# Mutations in a minibinder against ATP synthase epsilon chain

The target is the ATP synthase epsilon chain of a Dadabacteria bacterium.

Target sequence: MTEISTLAEKLRLKIITPEKLVFDGEVEELVAPGQMGEFGVLPGHVPFLSVLFPGRLRFRTEESGENTLIIHGGLADVKDDTISILTDQSENPEEVDVSAAKKDAEAFQKELDELQDAEPSQREELDKKLRIARARAGE

Starting binder: SEYPEDYEDLSAEDRREWFLQLMADAVQDHLNRLQGEGPEGDNRAYLEGEDAIVVRINGKEKRFPLEPSSSPADLVEEILDFIRENQ

All structures and binding effects described here, however reasonable they look, are computed rather than measured.

## E8W, L22F, M23Q and V27Y

Binder loop residue E8 hydrogen-bonds to the target's L21 backbone; on helix 1, L22 and M23 meet target L86 and V27 grazes target L49. The candidate ranks far worse than the starting binder, which remains the parent sequence. W8 loses the hydrogen bond and Q23 leaves target L86, perhaps because an amide suits that hydrophobic surface poorly.

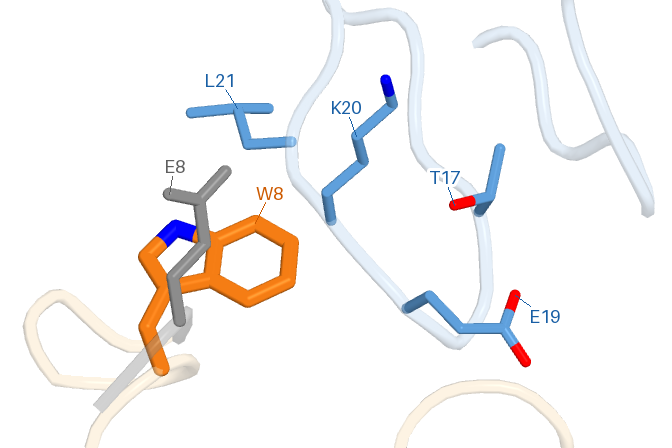
E8W beside target T17 and E19–L21, with the old side chain gray, the new orange and the target blue. Dashes in these pictures mark polar contacts in a single prediction; some don't hold up in repeat predictions, and the text doesn't count them.

## Y3K, F19E and R33F

Binder loop residue Y3 contacts target I16 and L21. On helix 1, F19 nestles among target I16, T17, P18, L86 and T87, while R33 pairs with target D77. The mutations are predicted to diminish binding sharply. No reliable pose emerges; burying a charge in place of F19 is one plausible cause.

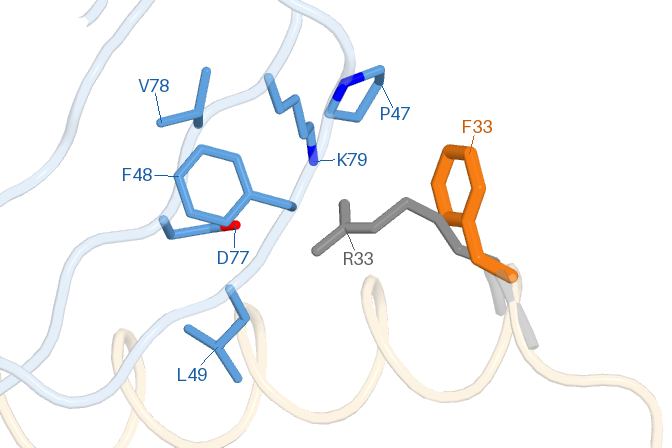
R33F, overlaid on the parent's pose, near target P47, F48 and D77.

## R15Y, F19R, M23K and D29N

Along helix 1, R15 and D29 form salt bridges with target E19 and K79, while F19 and M23 share target L86. This candidate comes out far behind in the prediction. Its placement is uncertain, possibly because the new positive charges face a hydrophobic patch.

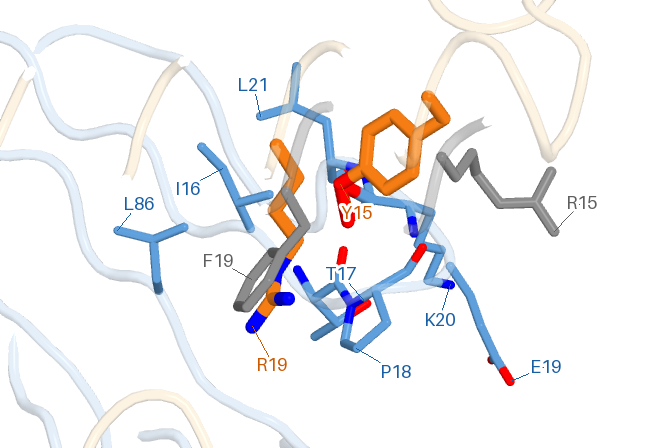
F19R and R15Y near target I16–L21 and L86.

## F19M, A73V and E77I

Binder F19 spans the target's I16 and L86 strands; on helix 2, A73 and E77 only brush target G74 and V51, respectively. The modelled interface deteriorates. V73 and I77 gain packing, but M19 retains only target P18 and L86, suggesting that a flexible chain cannot replace the ring's broad face.

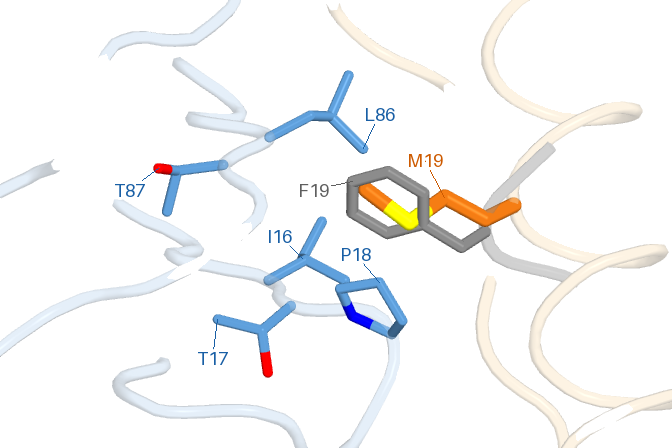
F19M among target I16–P18, L86 and T87.

## Y7L, L22M and A73E

Binder loop residue Y7 hydrogen-bonds to the target's T17 backbone, L22 touches target I16 and L86, and A73 lies near target G74. The combination is predicted to be harmless, but is not retained. E73 bonds to target G74 and K128, which may offset the contacts lost by L7 and M22.

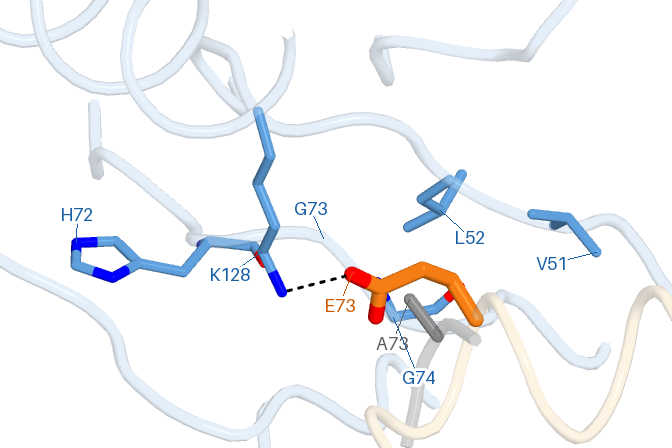
A73E near target G73, G74 and K128.

## Y7K, R15F, D29S and A73V

Binder Y7 rests against target I16 and K20, R15 and D29 pair with target E19 and K79, and A73 makes little contact. The ranking is essentially unchanged, and the parent sequence stays. K7 disengages, but F15 spreads across target I16 and P18–L21, plausibly compensating. S29 hydrogen-bonds to target K79, and V73 adds packing.

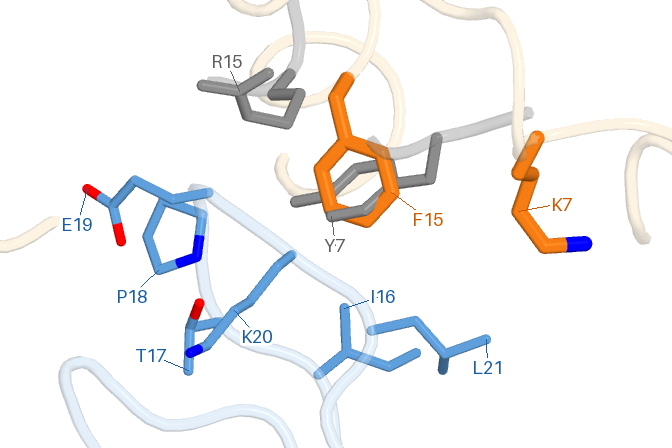
R15F and Y7K beside target I16–L21.

## E8K, F19W and V27N

Binder E8 contacts target K20 and L21, F19 covers the target's I16/L86 patch, and V27 skims target L49. The mutations are predicted to be very harmful. W19 preserves the ring's contacts and adds a hydrogen bond, so its contacts do not explain the decline. K8 loses its hold, perhaps repelled by target K20.

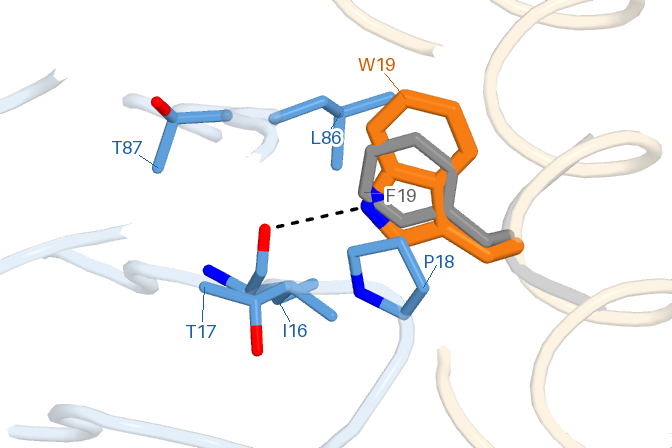
F19W among target I16–P18, L86 and T87.

## Y7L, R16I, F19H and A26P

Binder Y7 and F19 both touch target I16; on helix 1, R16 grazes target P18 and A26 meets target D77. The candidate ranks much worse. Neither L7 nor H19 reaches target I16, and nearby bonds to the target backbone disappear. Proline may also distort the helix.

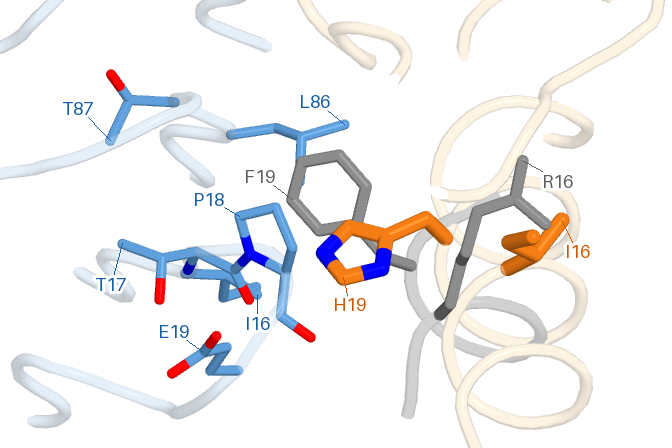
F19H and R16I near target I16–E19 and L86.

## F19A, A26L and H30A

Binder F19, A26 and H30 line helix 1, facing target L86, D77 and L49, respectively. Predicted binding is greatly diminished. The model finds no dependable arrangement, conceivably because alanine leaves the phenyl ring's space empty.

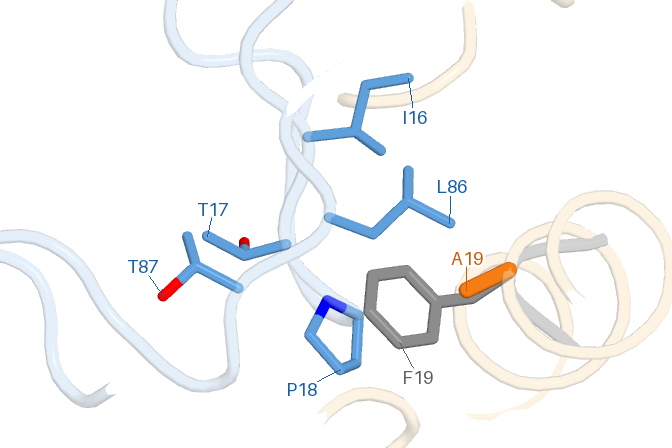
F19A, overlaid on the parent's pose, among target I16–P18, L86 and T87.

## R15A, R16Y, L22N and H30Y

Binder R15 bonds to target E19, R16 skirts target P18, L22 contacts target I16 and L86, and H30 meets target L49. The candidate comes out behind in the prediction. Although Y16 gains a backbone bond to target P18, A15 cannot form the salt bridge and binder Y7 loses contacts. Polar N22 between hydrophobic side chains may add to the cost.

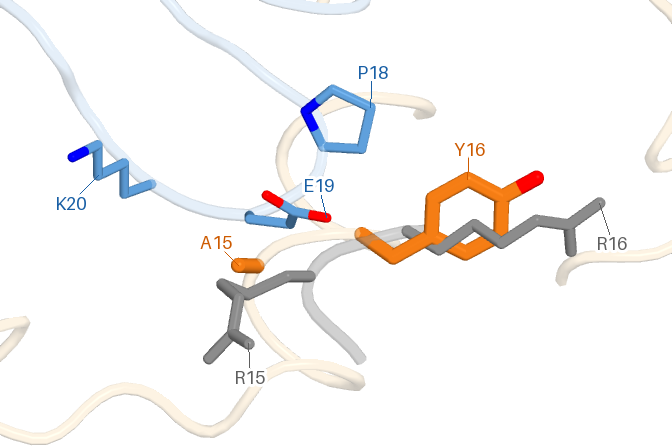
R15A and R16Y beside target P18–K20.

## Y3L, E8D and A73S

Binder Y3 touches target K14, I16, L21 and D24, E8 bonds to target L21, and A73 sits loosely near target D88. This candidate ranks better and becomes the parent sequence. L3 retains target I16 and L21, D8 keeps the backbone bond, and S73 hydrogen-bonds to target D88 and K128. A small hydroxyl seems well suited to that charged pair, although its contribution is not isolated.

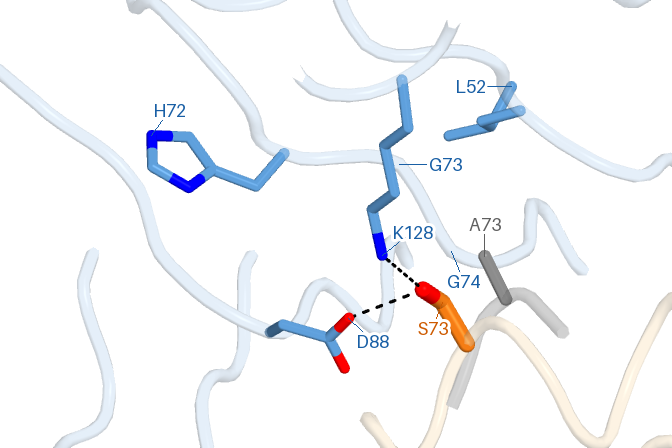
A73S near target G73, G74, D88 and K128.

## M23I, V76M, E77R and L80M

Binder M23 contacts target L75 and L86; on helix 2, V76 meets target L75, E77 brushes target V51 and L80 touches target L49. The mutations are predicted to boost binding, and all enter the parent sequence. M76 extends to target G74 and L86, and M80 adds target V51, while I23 and R77 make only glancing contact. The longer methionines probably cover this hydrophobic surface more fully.

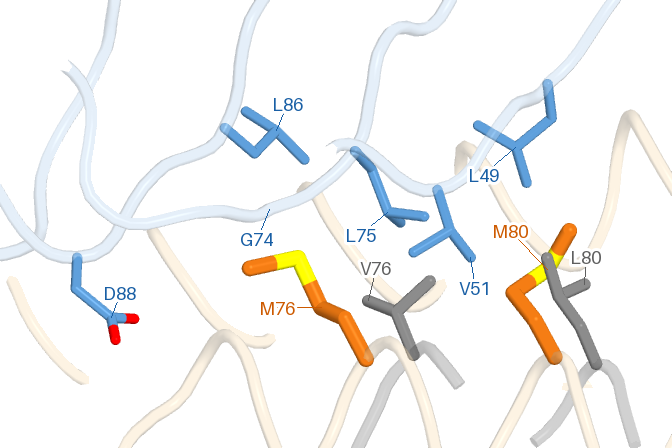
V76M and L80M against target L49, V51, L75 and L86.

## Y7F, D74K and M76L

Binder Y7 bonds to target T17, D74 on helix 2 pairs with target K128, and M76 reaches target G74, L75 and L86. The modelled interface deteriorates. F7 lacks the bonding hydroxyl, K74 forfeits the salt bridge, and L76 trades target G74 and L86 for V51. Any of these could contribute.

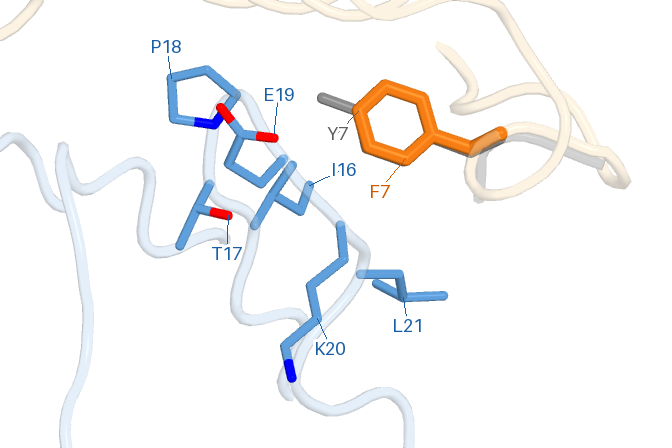
Y7F beside target I16–L21.

## E5P, Q35A and F82L

Binder E5 in the loop, Q35 on helix 1 and F82 on helix 2 have no persistent target contact. The prediction hardly moves, and the parent sequence stands. The replacements also stay off the target, which likely explains their tolerance.

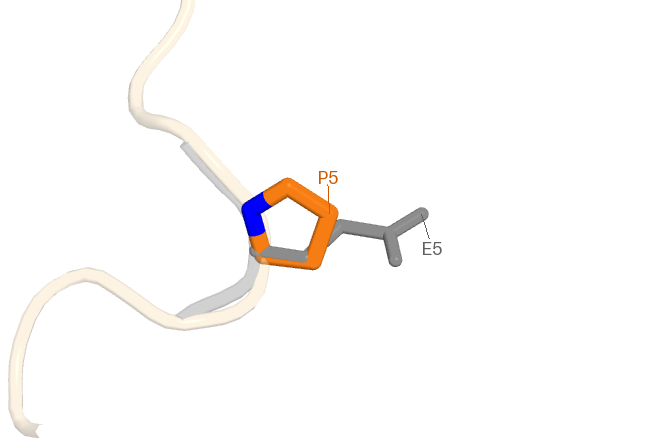
E5P, with no target residue close enough to draw.

## F19Q, S73F and M76L

Binder F19 and M76 both meet target L86, while S73 bonds to target D88 and K128. The set is predicted to be strongly harmful. Q19 retains only target P18, L76 leaves target L86, and F73 replaces hydrogen bonds with packing. That added packing apparently cannot make up for the losses.

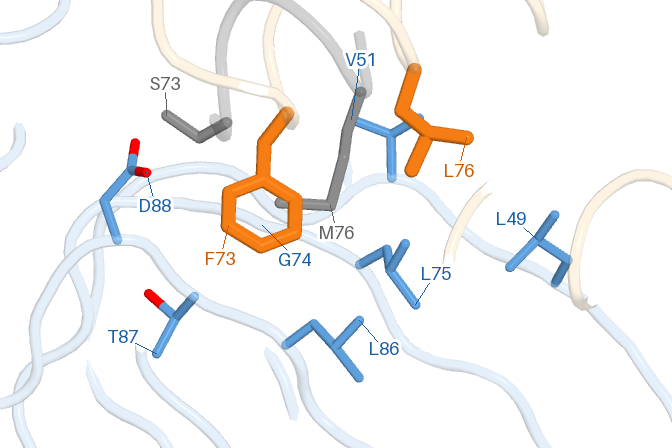
S73F and M76L near target V51, G74, L75 and L86–D88.

## G41K, S73A, M76A and R84A

Binder G41 in a loop and R84 on helix 2 lie off the interface, whereas S73 bonds to target D88 and K128 and M76 covers target G74, L75 and L86. The candidate ranks about level and is not adopted. A73 keeps its backbone bond to target D88, and A76 still touches target L75. New packing by binder R15 and I23 may compensate, but neither S73 nor M76 appears indispensable.

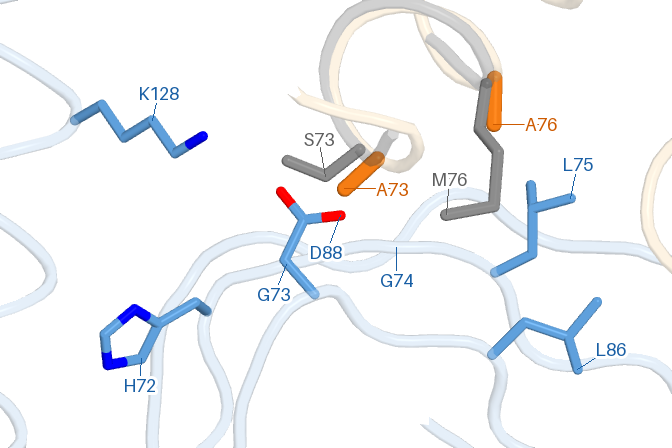
S73A and M76A near target G74, L75, L86, D88 and K128.

## The resulting binder and the target's preferences

The best-ranked design carries Y3L, E8D, M23I, A73S, V76M, E77R and L80M, and its interface is predicted with confidence.

Final binder: SELPEDYDDLSAEDRREWFLQLIADAVQDHLNRLQGEGPEGDNRAYLEGEDAIVVRINGKEKRFPLEPSSSPSDLMREIMDFIRENQ

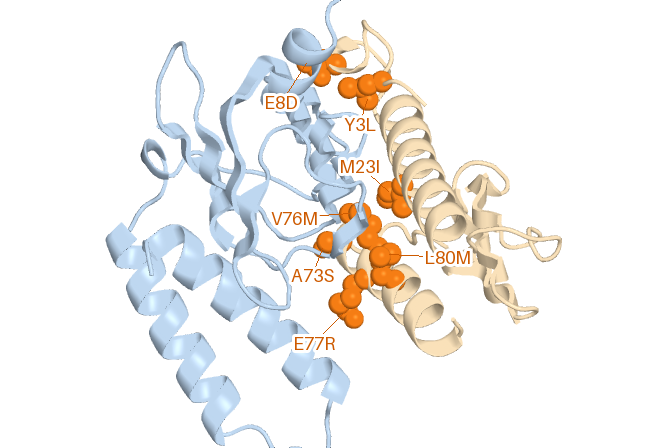
The final complex, with the target pale blue, the binder pale orange and side chains that differ from the start as orange spheres.

The predictions favor a hydrophobic center, with binder F19 and L22 against target I16 and L86. Every candidate replacing F19, whether with a charged, polar, aliphatic or larger aromatic residue, ranks worse, although each carries other mutations too. Beside this center, nonpolar side chains at binder positions 76 and 80 suit target L49, V51 and L75. The best design uses methionines, though alanine at 76 is tolerated in one combination.

Around the edge, the predictions favor matched polar partners: binder Y7 and an acidic residue at 8 for the target's T17 and L21 backbone, R15 for target E19, D29 for target K79, and S71, S73 and D74 for target D88 and K128. Some of these appear exchangeable when new contacts arise. The changes to avoid are replacing F19, putting charged or polar groups on the hydrophobic center, and removing edge bonds without compensation.